Designing a minibinder against a cytochrome P460 domain-containing protein

The surface covered by the binder combined a hydrophobic patch on the target's strands, an adjoining helical stretch, a loop bearing a phenylalanine, and a scattering of arginines. It belonged to a cytochrome P460 domain-containing protein from Alphaproteobacteria, and the binder was a three-helix miniprotein of 74 residues.

Target sequence: MKFKNTLAVPAFLLAVCPAGAQPANQDIALDPDYREGVQYTTVERGNISEELYAAAETIAAARAGSAFPEGAVITMDDSRDGELHRILVMEKRAEWADLSDAGSWQFRVFSPDGSPDMNEDGARCQACHASRANDDYVFTRARMLSD

Starting binder: FGPHSLAEDFEKIVLKKMKPEEKPKLNDLIKKFMDFIIKKNPGKSDEEIEKSMEEYLDKFENMSFKEIVKLIEQ

Here is the predicted structure of the unmutated complex.
Amino acid sequence: MKFKNTLAVPAFLLAVCPAGAQPANQDIALDPDYREGVQYTTVERGNISEELYAAAETIAAARAGSAFPEGAVITMDDSRDGELHRILVMEKRAEWADLSDAGSWQFRVFSPDGSPDMNEDGARCQACHASRANDDYVFTRARMLSD
Amino acid sequence: FGPHSLAEDFEKIVLKKMKPEEKPKLNDLIKKFMDFIIKKNPGKSDEEIEKSMEEYLDKFENMSFKEIVKLIEQ
Repeated sequence: MKFKNTLAVPAFLLAVCPAGAQPANQDIALDPDYREGVQYTTVERGNISEELYAAAETIAAARAGSAFPEGAVITMDDSRDGELHRILVMEKRAEWADLSDAGSWQFRVFSPDGSPDMNEDGARCQACHASRANDDYVFTRARMLSD
Repeated sequence: FGPHSLAEDFEKIVLKKMKPEEKPKLNDLIKKFMDFIIKKNPGKSDEEIEKSMEEYLDKFENMSFKEIVKLIEQ
């Protein structure tokens, strides 16, 4: 590496604030109309009910045997005892491929009122979803295949 | 999606048993638990995978952290 001792960039970088160092999942916004999409499955466990929504074209990609497209969004209502507890969103962007353990997916948690959980960077979501690489990191992909 | 509440139950169980210096391993352990469950249930439905997770979580409640790690890493 011939030039690493002569770079002026270190002095410039020291002057630059790390304004762009926030977790990538902060780029995920909650679509307030996500429930107008297709509710393609419900997963229930005891007092917990999880309702899953995606756009028709997202479901069509799964049915075609394709990877999910750029910009795909899957949204989950997580309810406890019939009361919405949180909303979980996963979104796919090619720019996140080197930032996620779950391929190109990032994950964000929202309160029932739609405000984001700023303390959740999605790393634990990625850790679990990494196990489903053969389903493009989506546990419920098979649930999209049925009419 | 899918087994979210069960993965969170695993997280809660191991956090109770982890020493502070072990906590940075949490996300790696979540991945290993899921890989272990998938490996144990090849070609199984989501419901069968969730049932398998429930059975192991019941076992983990009475196991030490070292015992849990030994089991899921094998």

All structures and outcomes here were computed from predictions of the binding interface, and none was measured. Each trial altered the best design so far, called the current lead, and was compared with it.

1. The first change was I38V, in binder helix 2, where the isoleucine only grazed target S131 and R132. Our model estimated that I38V did not appreciably change binding, and the starting design remained the current lead. The valine still brushed S131 but no longer reached R132. The lost methyl group had probably contributed little at this edge of the interface.

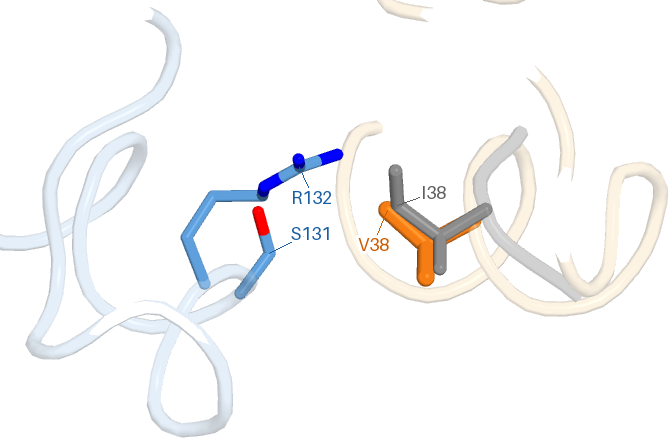
Binder change I38V beside target S131 and R132, with the old side chain in gray, the new one in orange and the target's residues in blue. In every panel, a dashed line is a polar contact in that particular model; the description keeps to bonds found in a majority of the models.

2. E54Q removed the charge from a glutamate in binder helix 3 that formed a salt bridge with target R45. Honestly, the E54Q mutant looked like a wash in the prediction, and it was not kept. The glutamine formed a hydrogen bond to R45, so a neutral polar partner could apparently stand in for the charged one.

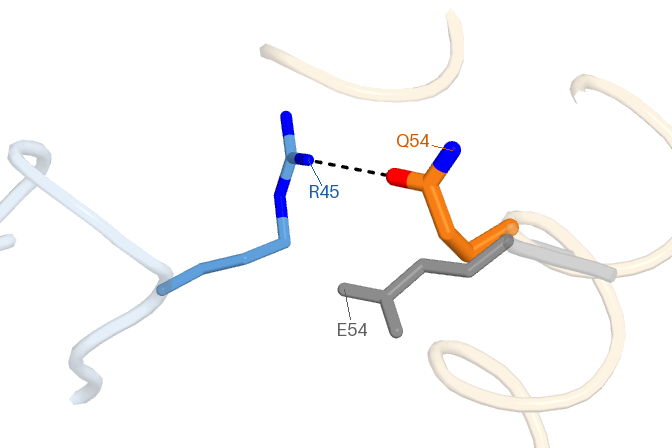
Binder change E54Q, shown with target R45.

3. L6D put an aspartate in binder helix 1, where leucine had rested against target R45. The predicted effect on binding, judged against the current lead, was a reduction, and leucine stayed. The variant could not be placed reliably on the target, so its contacts were unknown. An acid beside an arginine can seem a natural match, but arginine also offers a hydrocarbon stem and a flat face, which leucine may have covered better.

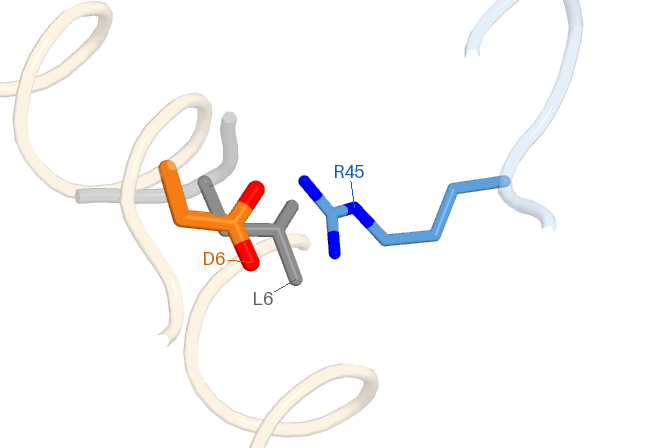
Binder change L6D, shown with target R45.

4. E11M/I30K altered binder helices 1 and 2 together. E11 had formed a salt bridge with target R124, and I30 had lain against target A127 and C128. Our model estimated that the pair greatly diminished binding, and it was dropped. No trustworthy bound arrangement emerged. Losing a charge pair or pushing lysine against a nonpolar patch could each have been costly, but the trial did not separate them.

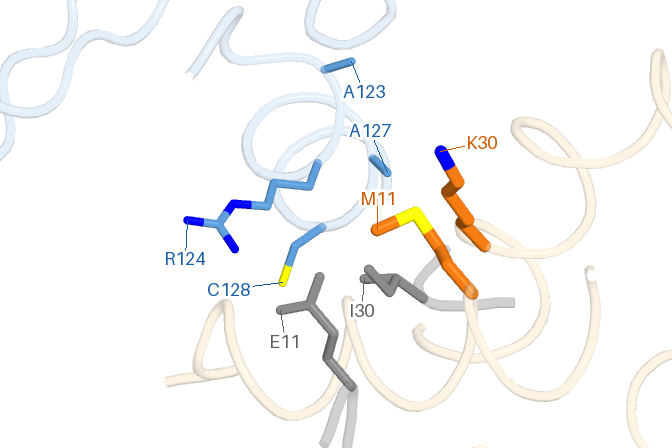
Binder changes E11M/I30K, with target A123, R124, A127 and C128.

5. E47W placed a large aromatic side chain in binder helix 3, where glutamate had made a salt bridge with target R143. The mutant looked about level with the current lead in the model and was set aside. Tryptophan leaned against R143, and binder H4 gained a hydrogen bond to target R86. These contacts may have offset the lost bridge, or the bridge may have mattered little.

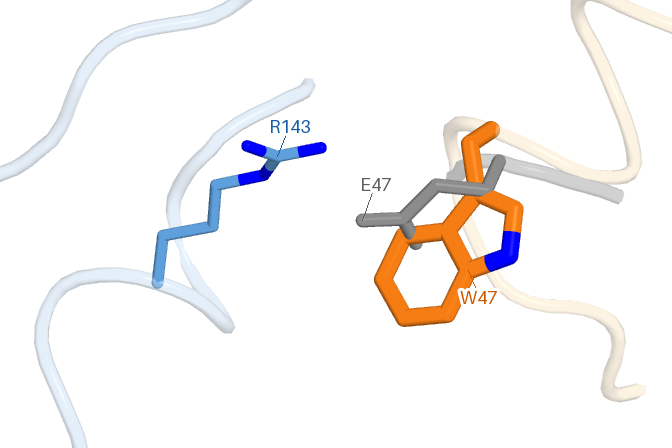
Binder change E47W next to target R143.

6. L6A/M34E shortened the binder leucine that met target R45 and put a charge in helix 2, where M34 had nestled against target C128 and F139. The computed effect on binding was a large reduction, and neither change was kept. The model gave no dependable placement for this variant. Both changes removed hydrophobic surface, and glutamate would be costly to bury beside a phenylalanine, but their shares of the loss remained unknown.

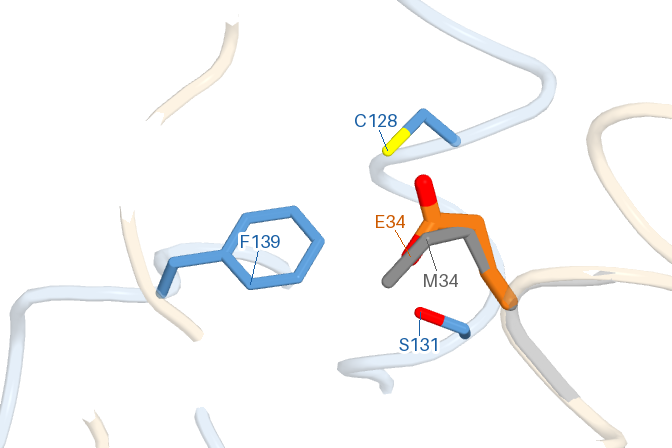
Binder change M34E with target C128, S131 and F139, the variant laid onto the earlier design's pose.

7. I38T returned to the helix 2 isoleucine that skimmed target S131 and R132, this time with a small polar replacement. Our model estimated that I38T left binding about the same, so the current lead stood. Threonine kept only a light contact with S131. Together with the valine result, this suggested that the position tolerated a smaller side chain of either polarity.

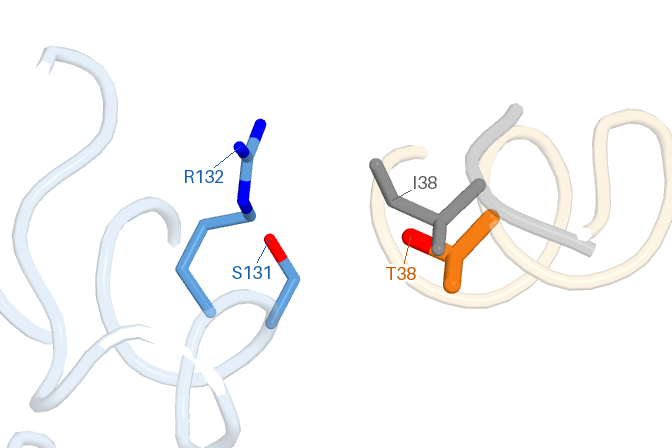
Binder change I38T beside target S131 and R132.

8. E47R reversed the charge of the helix 3 glutamate paired with target R143. Honestly, the E47R mutant looked like a wash in the model, and it was not adopted. The arginine made only glancing contact with R143, while binder H4 again gained a hydrogen bond to target R86. Since both tryptophan and arginine were tolerated, the salt bridge from position 47 was probably dispensable.

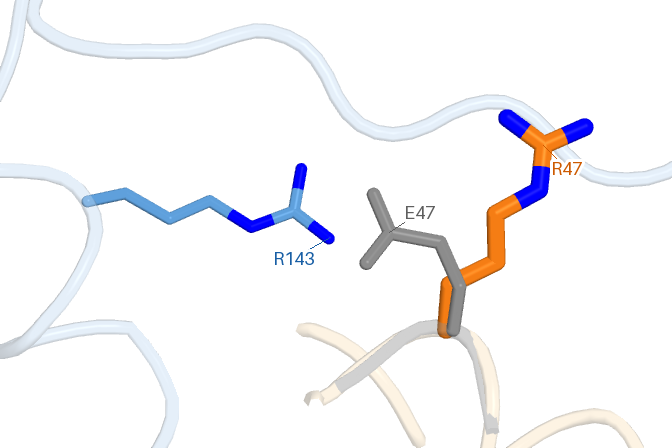
Binder change E47R next to target R143.

9. A7L enlarged an alanine in binder helix 1 that just reached target C128. The predicted effect on binding, judged against the current lead, was a reduction, and alanine was retained. The variant's position on the target was too uncertain for contacts to be read. One possible reason was crowding: a residue with little contact does not necessarily have empty space around it.

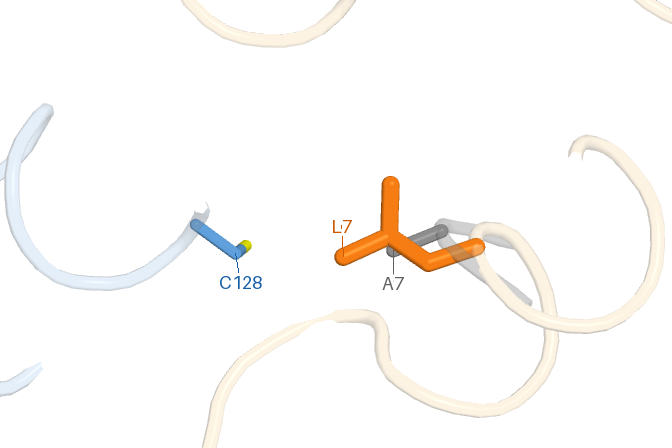
Binder change A7L, shown with target C128.

10. F1M changed the first residue of the binder's N-terminal loop, whose ring sat among target strand residues L52, I74, M76, L88 and M90. Our model estimated that F1M did not noticeably change binding, and phenylalanine stayed. Methionine lay against target R45 and I48 instead of the original patch. A flexible chain end may have compensated by finding another resting place, so similar outcomes need not mean similar contacts.

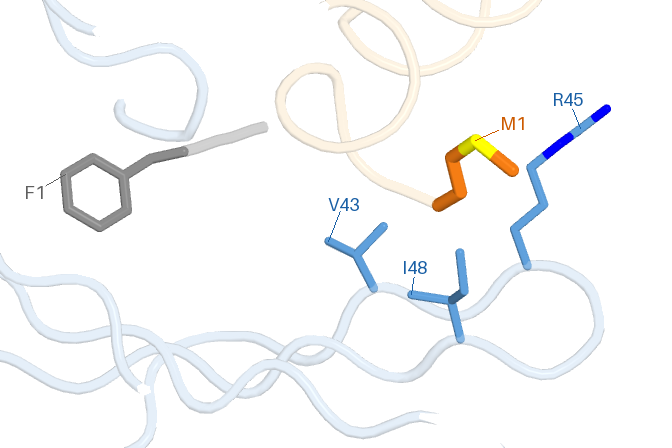
Binder change F1M with target V43, R45 and I48, the old binder laid onto the new pose.

11. E50I put a branched hydrophobic residue in binder helix 3, where glutamate had lightly touched target V43. In the prediction, the mutant looked no better or worse than the current lead, and it was left behind. Isoleucine only brushed V43 and R45 of the target, probably burying too little surface to matter.

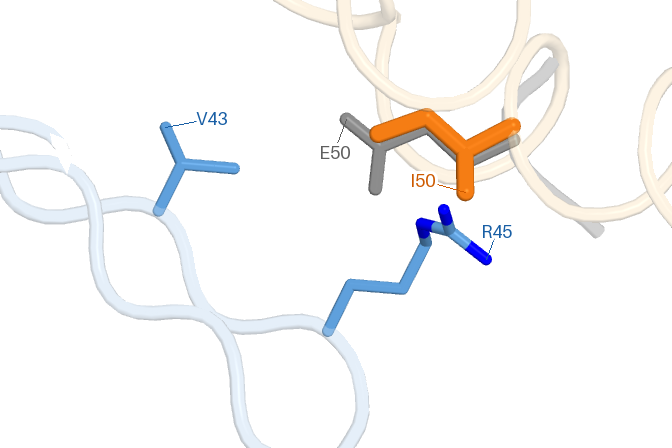
Binder change E50I near target V43 and R45.

12. I49T made the neighboring helix 3 residue smaller and more polar; its isoleucine had been in marginal contact with target R132. The modelled effect on binding was neutral, and the current lead was unchanged. Threonine had no consistent contact with the target, which fitted a peripheral role for this position.

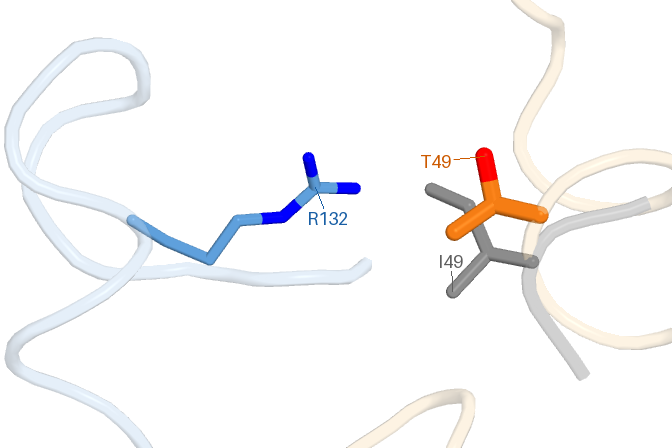
Binder change I49T near target R132.

13. F1W/S5M enlarged both the binder ring lying in the hydrophobic strand patch and the helix 1 serine that hydrogen-bonded to target R45. Our model estimated that the pair diminished binding, and it was discarded. The model could not settle on how this variant docked. Tryptophan may have been too bulky, or the serine hydroxyl may have been missed, but neither change was tested alone.

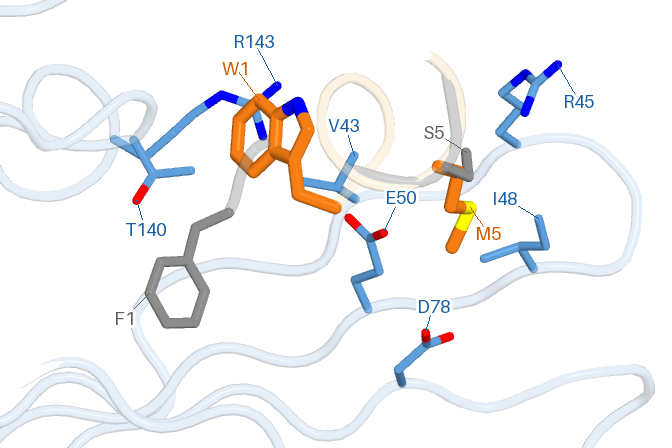
Binder changes F1W/S5M with target residues including V43, R45, I48 and T140, the variant laid onto the earlier design's pose.

14. H4L replaced a histidine in binder helix 1 that rested on target M76 and L88. Honestly, the H4L mutant looked like an improvement in the prediction, and it became the current lead. Leucine kept the contact with L88 but not the one with M76. It may have fitted this site more comfortably than the rigid histidine ring, although the contacts alone did not explain the gain.

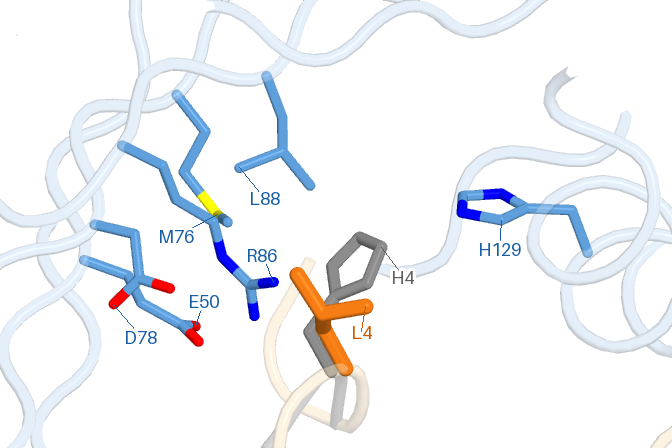
Binder change H4L among target E50, M76, D78, R86, L88 and H129.

15. P3R, made on the design carrying L4, replaced the binder loop proline that lay against target F139. The predicted effect on binding, judged against the current lead, was a reduction, so proline stayed. Arginine still met F139 but brought its positive charge close to target R132, and binder D46 lost a salt bridge to that same residue. Repulsion was a likely cause, perhaps along with a loop loosened by the loss of proline.

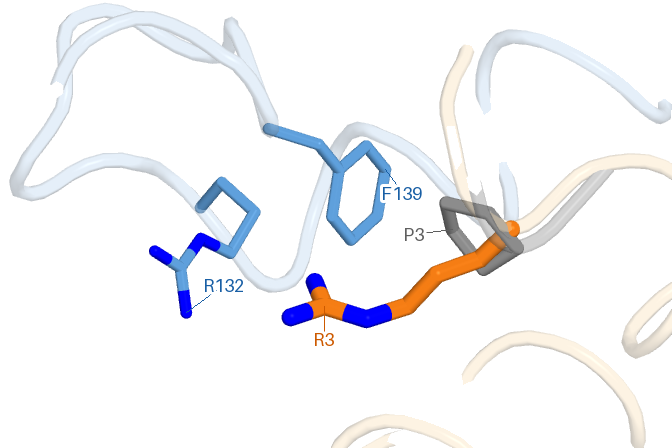
Binder change P3R with target R132 and F139.

16. D9H/D35F replaced two binder aspartates. D9, in helix 1, had formed a salt bridge with target R45, while D35, in helix 2, had scarcely reached target S131. Our model estimated that the pair greatly boosted binding, and both changes joined L4 in the current lead. H9 made no lasting target contact, whereas F35 settled against target A130 and S131. Elsewhere, binder E50 formed a salt bridge with R45, and binder F1 gained contact with target T75. The new ring plausibly covered more of the target helix while R45 exchanged one acidic partner for another, but neither change could be credited alone.

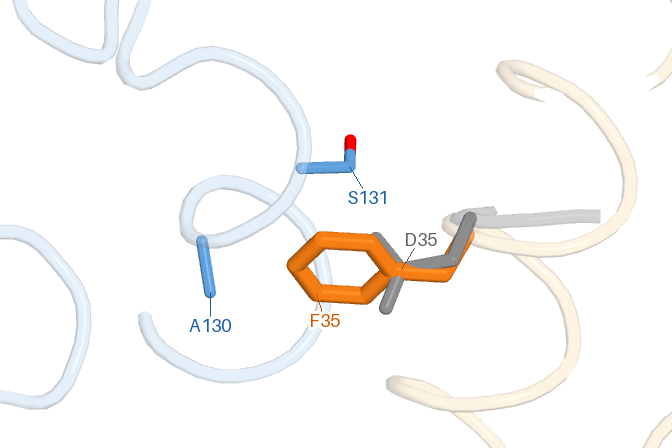
Binder change D35F beside target A130 and S131.

17. E8D/F35Y shortened the helix 1 glutamate that formed salt bridges with target R86 and R124 and also lay along R124. It also added a hydroxyl to the binder ring resting on target A130 and S131. In the model, this mutant looked like a large step backward, and it was rejected. D8 kept the bridges but lost the close packing with R124, while Y35 kept the ring's contacts and added a hydrogen bond to the A130 backbone. Binder K31 gained a salt bridge to target D101, and binder I30 lost contact with target A127. The lost packing may have outweighed the new polar bonds, which must compete with water, though the responsible change was not isolated.

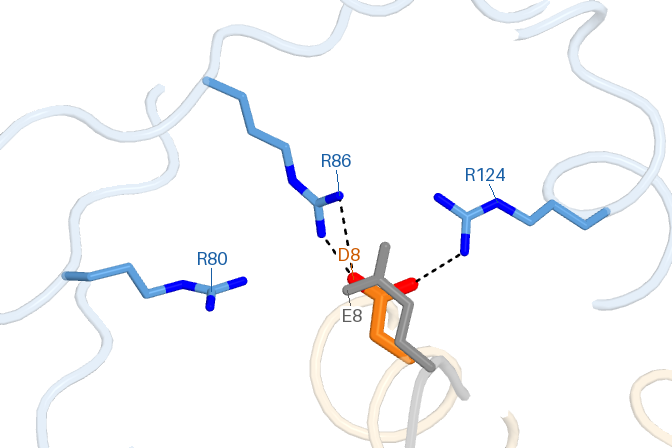
Binder change E8D with target R80, R86 and R124.

18. E54D shortened a helix 3 glutamate that, in the current lead, no longer had any regular contact with the target. The computed effect on binding was a reduction, and glutamate was kept. Aspartate made no regular contact either, so the interface offered no explanation. Aspartate favors helices less than glutamate or the previously tolerated glutamine, and it may have unsettled the binder itself.

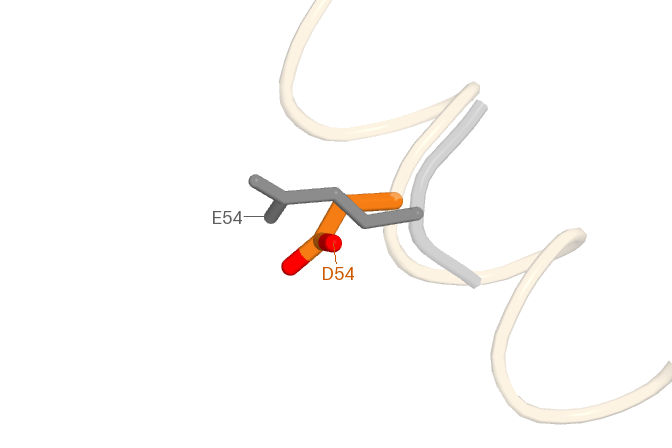
Binder change E54D, with no target residue close enough to be drawn.

19. L4Q put a polar amide at binder position 4, where leucine now lay against target R86 and L88. Our model estimated that L4Q boosted binding, and it became the current lead. Glutamine contacted target M76 and L88, and the backbone of binder F1 gained hydrogen bonds to the backbones of target F139 and T140. Binder D46 lost its salt bridge with target R132. Because leucine had surpassed histidine and glutamine then surpassed leucine, hydrophobicity alone could not explain this position. A flexible side chain without a ring may have fitted better, with glutamine also letting the N-terminus settle against the target loop.

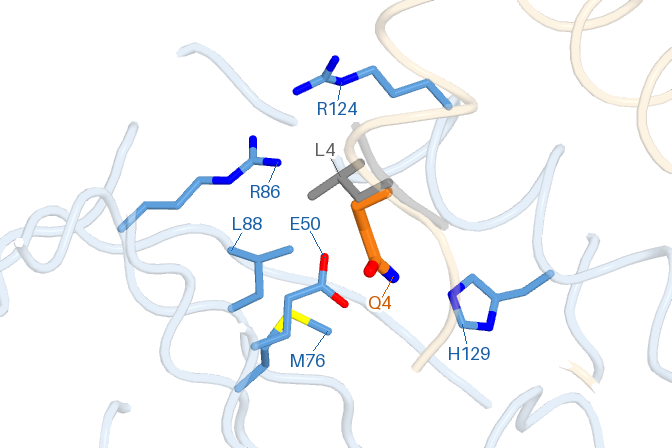
Binder change L4Q among target E50, M76, R86, L88, R124 and H129.

The best design overall came from trial 19 and carried H4Q/D9H/D35F relative to the start. It was predicted to bind far better than the starting design, and its interface was modelled with confidence.

Final binder: FGPQSLAEHFEKIVLKKMKPEEKPKLNDLIKKFMFFIIKKNPGKSDEEIEKSMEEYLDKFENMSFKEIVKLIEQ

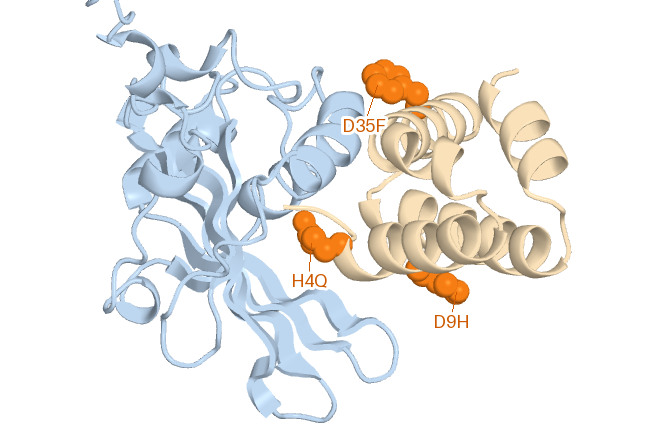
The whole final complex, with the target in pale blue, the binder in pale orange and the side chains that differ from the start as orange spheres.

Against this target, the predictions favored a binder that covered both the strand patch and the adjoining helix. At the N-terminus, binder F1 filled the hydrophobic patch and bonded through its backbone to the target loop, although methionine was tolerated with different contacts. Binder P3 met target F139, and glutamine was the preferred residue of those tried at position 4. Along the target helix, the favored design used nonpolar side chains at binder positions 30, 34 and 35, with F35 supported only in combination with H9.

Around the target's arginines, the predictions favored close packing alongside charge pairing. Binder S5, L6 and E50 offered target R45 a hydroxyl, a hydrophobic surface and an acid, while the long acidic side chains of binder E8 and E11 reached target R124, with E8 also engaging R86. Binder positions 38, 47, 49 and 50 tolerated the changes tried, though position 50 was tested before it acquired its salt bridge.

The predictions disfavored a positive charge at binder position 3, aspartate at 6 or 54, and added bulk at 7. They also disfavored the pairs E11M/I30K, L6A/M34E, F1W/S5M and E8D/F35Y, which argued for keeping charges out of the nonpolar contacts and for not trading close packing for extra polar bonds.